The target was a DNA-binding response regulator from Bacteroidota.

Target sequence: MIQVLMVEDHPLVKEGIMAILADEEGINCAGHFYNGTDLLYRLKSFQPDVILMDIDLPDMNGLELCKQVKALYPAVCVVALSINNQAGIIKKMMENGASGYVLKDAAQHEITEAIRTVVKGKQYFSRSASLYLRKADTGKLPPLTRREKQVLEKIADGLTNPQIAEQLFVDVSTVNSHRKNMLAKFGVQNTAALIKLAIKENLI

Starting binder sequence: SNREEMKRRMMRVLENFFPSTKRLNKKKFERLKRRARRGEGPSLEEVERNEREMKAKIERDYKEDMERTRQ

In silico complex, binder last:
């Protein structure tokens, strides 16, 4: 049973995360705190396996809170939760000892995946956080495969999946797979968002 | 701008978690209703009243959060 504490000052987000954890076997939310001060007090008497830690806390800097927790309780894993997608912030949180970083507007399954990953001694980045880190390191989005680019260009031209499949001499299911792979690769939720990103970043 | 992008991201966060919050509360009250039917804990009438009050609160809080974020 993985023991989790959460520090999150937004009531609706807190309740939503609790709902996600309540559906998971082998994960127990042992407590929730609205601020870092109350979390630190609890840690004196109870150390969890994982802390889900909001970076934007009302009483203290979450980057410094992470550093303090890891200094005092090295065995506790910290998974950052944030709306902040800046690579510098993501890198600083990891430098301060966090084992994971999950963007709050990412897929909800990534929260539980992060918890299960970090308790095994591995790092976790949500797909969108990984995207921003890679862009900061290379100055570019992840590369498109040749086939993905062909599909993307034809989507932008307004072709349907059957029309794309016909022009590329592949099954419609193959076109669908390329769409899904591009959505996952770029951390976007639908084709409209994919096209908007591709145009903005000059991929097409 | 960066400010407008952060507003859009926060609105997505609220939209992302609102259905899960509603689902958790529904499951909680179904469990309480089952207990009440067995004569355990609060009466069925009390549980149903509390459920209605909580549903209204959740909807109100969500609307307030969305409006605050839009501004």
């Amino acid at each position: 049973m993985i023991q989790v504490l959460m520090v999150e000052d937004h009531p609706l987000v807190k309740e939503g995360i609790m709902a996600i954890l309540a559906d998971e076997e082998g994960i127990n939310c042992a407590g929730h705190f609205y601020n870092g001060t109350d979390l630190l007090y609890r840690l004196k008497s109870f150390q969890p396996d994982v802390i889900l830690m909001d970076i934007d806390l009302p009483d203290m800097n979450g980057l410094e809170l992470c550093k303090q927790v890891k200094a005092l309780y090295p065995a506790v894993c910290v998974v950052a939760l944030s709306i902040n997608n800046q690579a510098g912030i993501i890198k600083k949180m990891m430098e301060n000892g966090a084992s994971g970083y999950v963007l709050k507007d990412a897929a909800q399954h990534e929260i539980t995946e992060a918890i299960r990953t970090v308790v095994k001694g591995k790092q976790y980045f949500s797909r969108s956080a990984s995207l921003y880190l890679r862009k900061a390191d290379t100055g570019k989005l992840p590369p498109l495969t040749r086939r993905e680019k062909q599909v993307l260009e034809k989507i932008a031209d307004g072709l349907t999946n059957p029309q794309i499949a016909e022009q590329l001499f592949v099954d419609v299911s193959t076109v669908n797979s390329h769409r899904k792979n591009m959505l996952a690769k770029f951390g976007v939720q639908n084709t409209a968002a994919l096209i908007k990103l591709a145009i903005k970043e000059n991929l097409i | 701008s960066n400010r407008e992008e952060m507003k859009r991201r926060m609105m997505r966060v609220l939209e992302n978690f609102f259905p899960s919050t509603k689902r958790l509360n529904k499951k909680k009250f179904e469990r309480l209703k089952r207990r009440a039917r067995r004569g355990e804990g609060p009466s069925l009438e009390e549980v149903e009243r509390n459920e209605r009050e909580m549903k209204a609160k959740i909807e109100r809080d969500y609307k307030e959060d969305m409006e605050r974020t839009r501004q």

All structures and binding outcomes here were predicted by computer, and none was measured.

## Step 1: N16V/R23Q

The predicted effect of N16V/R23Q was unfavorable for binding. In the binder's first helix, Asn16 had hydrogen-bonded to the backbone of target Lys104 and Ala106, while Arg23 only grazed target Asp23. Valine cannot make those side-chain bonds, a possible cause, but the variant could not be placed reliably and neither swap was tested alone. The starting sequence remained the working design, meaning the best so far.

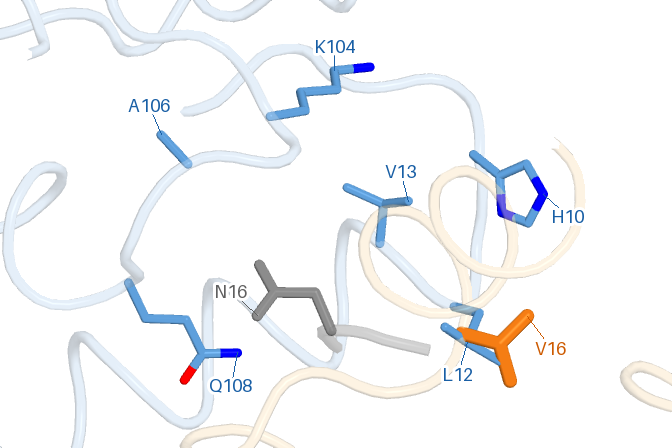
N16V is overlaid on the earlier pose near target Lys104, Ala106 and Gln108, with the old side chain gray, the new one orange and target residues blue. The close-ups each come from a single predicted structure, whose polar contacts are dashed; the discussion ignores those that don't recur across predictions.

## Step 2: M6W/F18Q

For the M6W/F18Q variant, predicted affinity fell relative to the working design. Binder Met6 had rested against target Ile83, and binder Phe18 had brushed target Leu12. Tryptophan may have been too bulky to replace a flexible methionine, though no dependable pose emerged to show it. Both swaps were dropped.

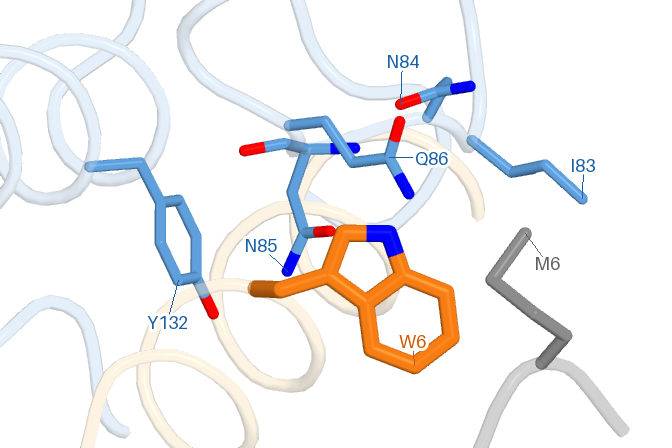
M6W is laid onto the earlier pose beside target Ile83, Asn84 and Asn85.

## Step 3: V13F/K27P

The affinity prediction for V13F/K27P was a decline from the working design. Binder Val13 had sat against target Lys104 and Asp105, and binder Lys27 had formed a salt bridge with target Asp23. Phenylalanine might have crowded its site, while proline removed a charge and could have distorted the first helix. The variant's placement was uncertain, and it was set aside.

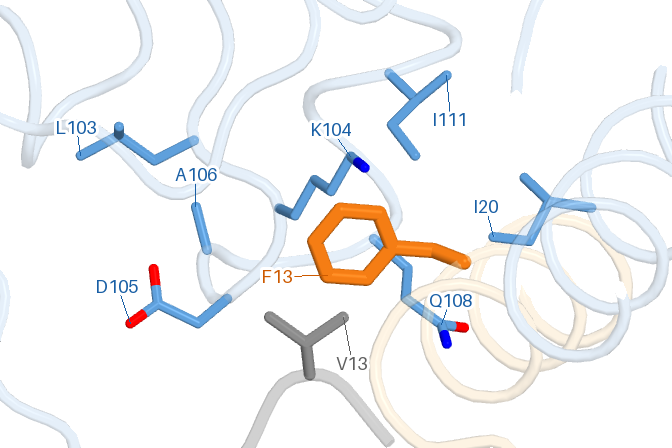
V13F is superimposed on the earlier pose near target Lys104, Asp105 and Ala106.

## Step 4: V13I

The computed effect of V13I was strongly favorable for binding. Binder Ile13 kept valine's contacts with target Lys104 and Asp105 and also reached Ile83. The pose shifted, bringing binder Phe17 against target Leu12, Thr21 against target Gly16 and Leu24 against target Ile20. In exchange, Phe17 left target Ile20 and Ile111, and binder Arg12 lost its salt bridge to target Asp105.

One extra carbon apparently let this sequence settle into better nonpolar packing. The variant became the working design.

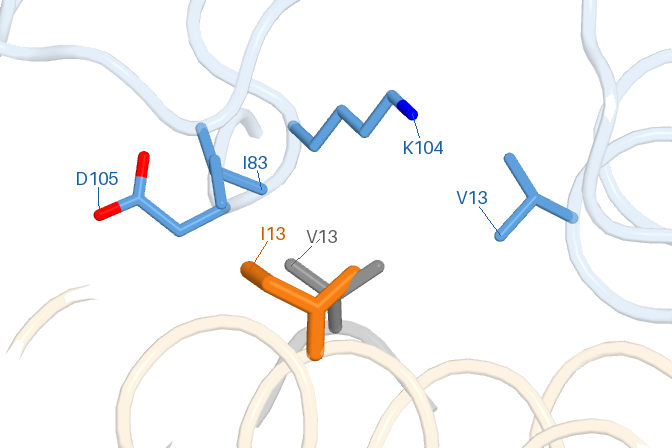
V13I is shown with target Val13, Ile83, Lys104 and Asp105.

## Step 5: I58V/R68K

With I58V/R68K, modelled affinity fell sharply. In the binder's second helix, Arg68 had made a salt bridge with target Asp9 and hydrogen bonds to that residue's backbone and to target His10. Binder Ile58 had only skimmed target Leu12. Neither replacement held a lasting contact, and the pose moved, pulling binder Leu14 and Phe17 off target Leu12.

Lysine kept the charge but probably could not reproduce the bonding of arginine's broad guanidinium group. The shorter valine may also have contributed, and neither swap was kept.

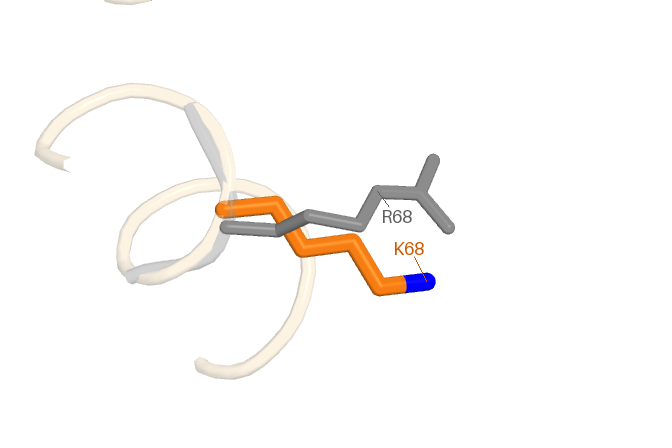
R68K is shown with the old binder laid onto the new pose and no target residue near enough to draw.

## Step 6: K57L/D61L

The prediction for K57L/D61L was a steep decline in affinity. Binder Lys57 had paired with target Glu15 while lying near the like-charged Lys14. Binder Asp61 had touched target Pro11 and Leu12, close to the like-charged Glu15. The leucines thus removed two possible repulsions along with a salt bridge. No credible pose was found to separate these effects, and the pair was discarded.

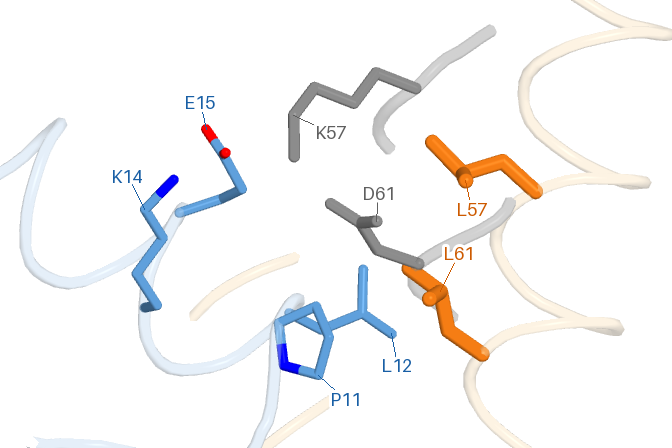
K57L/D61L is shown with target Pro11, Leu12, Lys14 and Glu15.

## Step 7: I13V/Y62L

The expected effect of I13V/Y62L was strongly unfavorable for binding. The first swap undid step 4, and the second removed the aromatic ring that binder Tyr62 had laid against target Leu12. The variant amounted to the starting binder with Y62L, yet had no well-defined pose, which hinted that the ring mattered. The working design kept Ile13 and Tyr62.

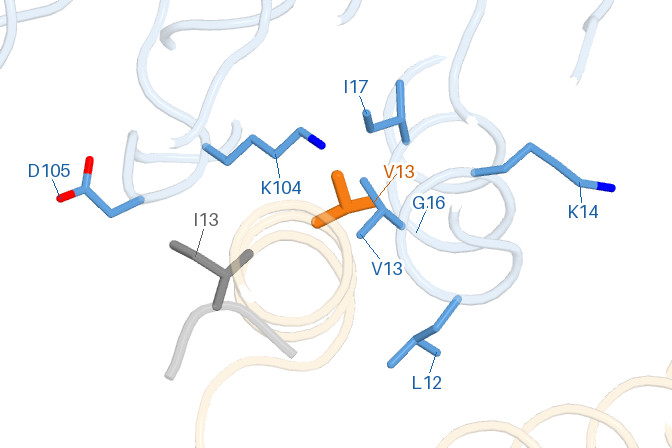
I13V is overlaid on the earlier pose with target Leu12, Val13, Lys104 and Asp105.

## Step 8: S20R/D61L

For the S20R/D61L variant, predicted affinity rose. Binder Ser20 had scarcely reached target Gln108, whereas Arg20 lay against it and hydrogen-bonded to the backbone of target Ala106. Binder Leu61 preserved the contacts with target Pro11 and Leu12 without putting a negative charge beside Glu15, which plausibly suited that nonpolar patch. Binder Phe18 lost its packing against target Leu12. Either swap could have supplied the gain, and both entered the working design.

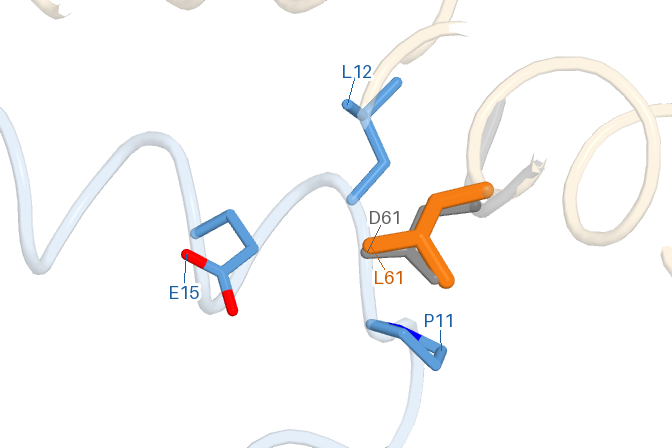
D61L is shown beside target Pro11, Leu12 and Glu15.

## Step 9: L24M/T69I

The computed affinity of L24M/T69I marked a decline from the working design. Binder Leu24 had covered target Ala19 and Ile20. Methionine kept Ala19 but traded Ile20 for the charged Asp23, probably a poorer partner for a nonpolar side chain. Binder position 69 made only glancing contact with target His10 before and after. Neither swap was retained.

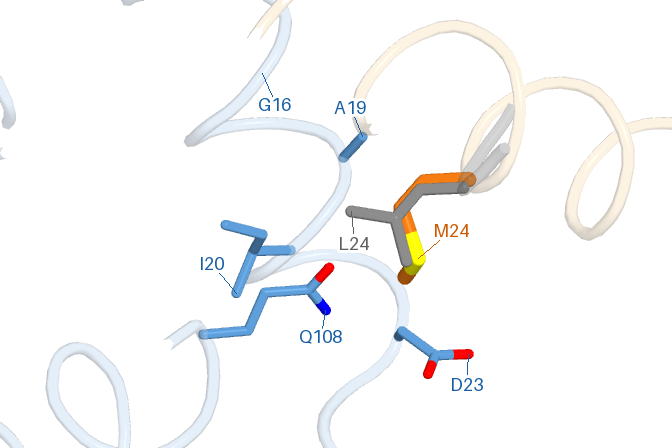
L24M is shown with target Ala19, Ile20 and Asp23.

## Step 10: I13L/M54L

The modelled effect of I13L/M54L was unfavorable for binding. Binder Ile13 had contacted target Lys104 and Asp105, but leucine met only Lys104. Binder position 54 stayed at the fringe of target Glu15. Leucine's different branching may have fitted less well, although the paired change left the cause open. The working design stood.

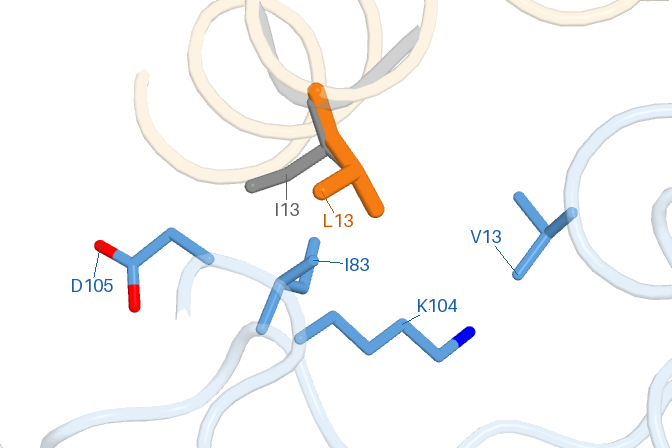
I13L is shown near target Ile83, Lys104 and Asp105.

## Step 11: M10D/N25Y

With M10D/N25Y, expected affinity fell. Binder Met10 had nestled against target His10 and Ile83, which the short, charged aspartate hardly reached. Binder Tyr25 gained a hydrogen bond to target Glu15 and packing against Ala19, while binder Lys27 lost its salt bridge and Arg68 its bond to the target Asp9 backbone. The losses seemingly outweighed the gains, and both swaps were dropped.

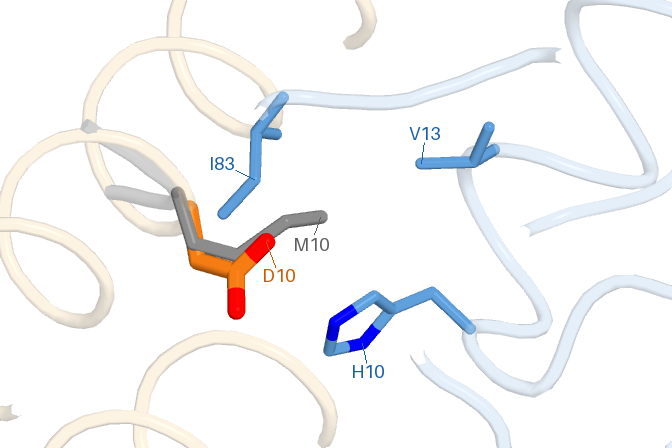
M10D is shown with target His10, Val13 and Ile83.

## Step 12: I13V/P19V

The affinity prediction for I13V/P19V was an improvement over the working design. Binder Val13 kept target Lys104 but let go of Asp105, and binder position 19 had no persistent target contact as either residue. Binder Thr21 also lost contact with target Glu15, and Lys27 its salt bridge to target Asp23.

The contacts did not explain the gain. Removing a proline may have steadied the first helix, but P19V was never tested alone. Both swaps were carried forward, so the isoleucine from step 4 proved dispensable in this setting.

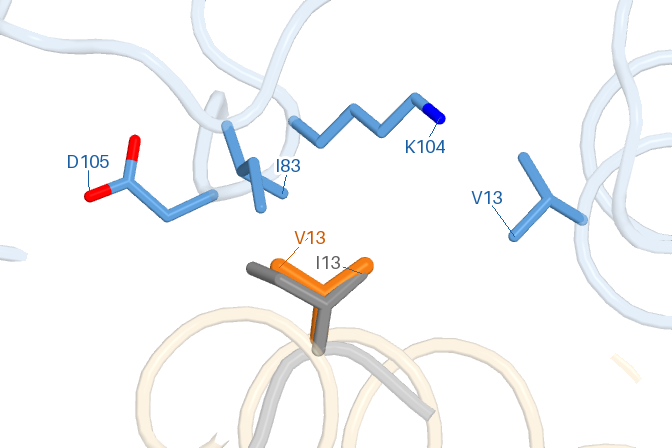
I13V is shown beside target Ile83, Lys104 and Asp105.

## Step 13: R20S

The predicted effect of R20S was roughly neutral for binding. Binder Arg20 had leaned on target Ile20 and Gln108 and bonded to the Ala106 backbone, whereas serine hydrogen-bonded to Gln108. Elsewhere, binder Arg9 gained a salt bridge to target Asp105 as binder Arg31 lost one to target Asp23.

The near tie suggested that D61L had mattered more in step 8, though the surrounding sequence had since changed. Arg20 stayed in the working design.

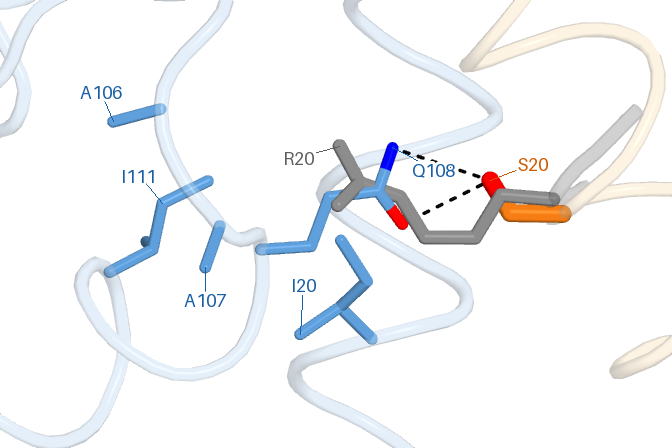
R20S is shown with target Ile20, Ala106 and Gln108.

## Step 14: I58K

For the I58K variant, computed affinity fell far below that of the working design. Binder Lys58 lay against target Glu15, as isoleucine had, and added a salt bridge to it. However, binder Phe17 came off target Leu12 and binder Thr21 came off target Gly16. A charge here may have been costly to shield from water and disruptive to nearby packing. The swap was rejected.

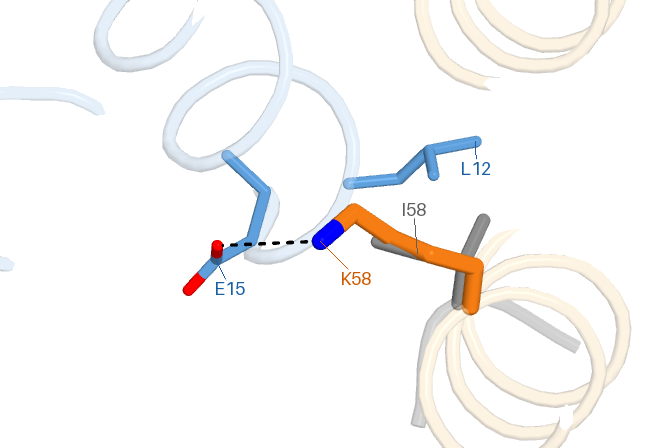
I58K is shown next to target Leu12 and Glu15.

## Step 15: D65S/R68F

The prediction for D65S/R68F was a decline in affinity. Binder Asp65 had contacted target His10 and hydrogen-bonded to the Leu12 backbone, but serine merely brushed Leu12. Phenylalanine lost all of binder Arg68's bonds to target Asp9 and His10. Together with step 5, this suggested that the site needed specific polar partners, though neither step isolated Arg68. The pair was not kept.

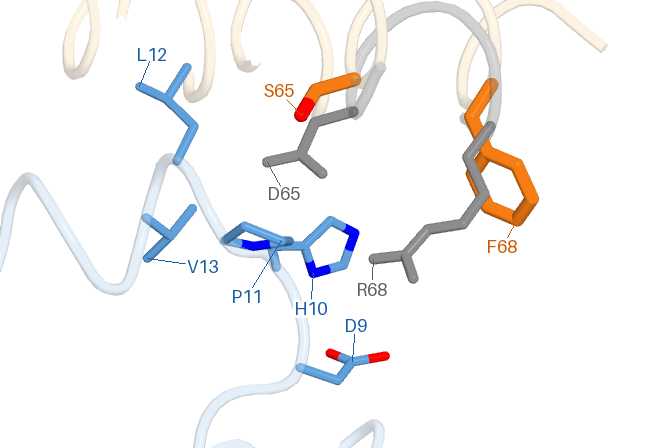
D65S/R68F is shown with target Asp9, His10 and Leu12.

## Step 16: M10R/L24E

The modelled effect of M10R/L24E was strongly unfavorable for binding. Binder Arg10 kept methionine's contact with target Ile83 and formed a salt bridge to Asp56, but left His10. Binder Glu24 hydrogen-bonded to target Gln108, yet gave up leucine's packing against Ala19 and Ile20 and sat near the negative Asp23. Lost nonpolar contact and charge repulsion probably outweighed the new bonds, and both swaps were discarded.

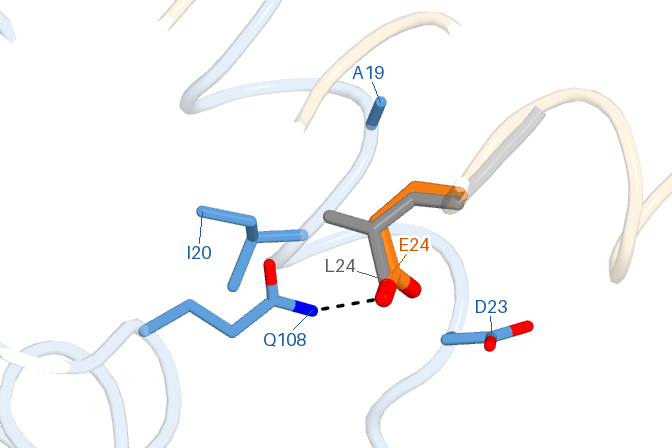
L24E is shown near target Ala19, Ile20, Asp23 and Gln108, with the old binder laid onto the new pose.

## What the predictions favored

The best design came from step 12 and differed from the start by P19V/S20R/D61L. Its interface was modelled with confidence, and it was predicted to bind far better than the starting binder.

Final binder sequence: SNREEMKRRMMRVLENFFVRTKRLNKKKFERLKRRARRGEGPSLEEVERNEREMKAKIERLYKEDMERTRQ

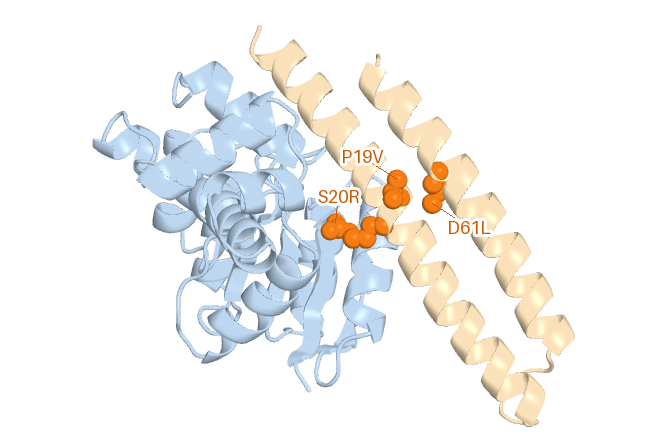
The whole final complex is shown with the target pale blue, the binder pale orange and the side chains changed by P19V/S20R/D61L as orange spheres.

The predictions favored a largely nonpolar face on the binder's first helix. Met6 and Met10 covered target Ile83, Phe17 lay against target Leu12, Val13, Gly16 and Ile17, and Leu24 covered target Ala19 and Ile20. Binder position 13 did best with valine or isoleucine, depending on the surrounding sequence, and position 20 accepted arginine or serine near target Gln108.

On the second helix, they favored hydrophobic Leu61 and aromatic Tyr62 against target Leu12, with uncharged Ile58 beside target Glu15. Polar partners completed the interface: binder Lys57 for target Glu15, Asp65 for the target Leu12 backbone, and Arg68 for target Asp9 and His10.

They disfavored charges at binder positions 10, 24 and 58, even where a new salt bridge or hydrogen bond formed. Variants with large aromatics at 6 or 13, a proline at 27, or replacements for Asn16, Tyr62 or Arg68 also fared worse. Of these warnings, only the one against lysine at 58 rested on a swap tested alone.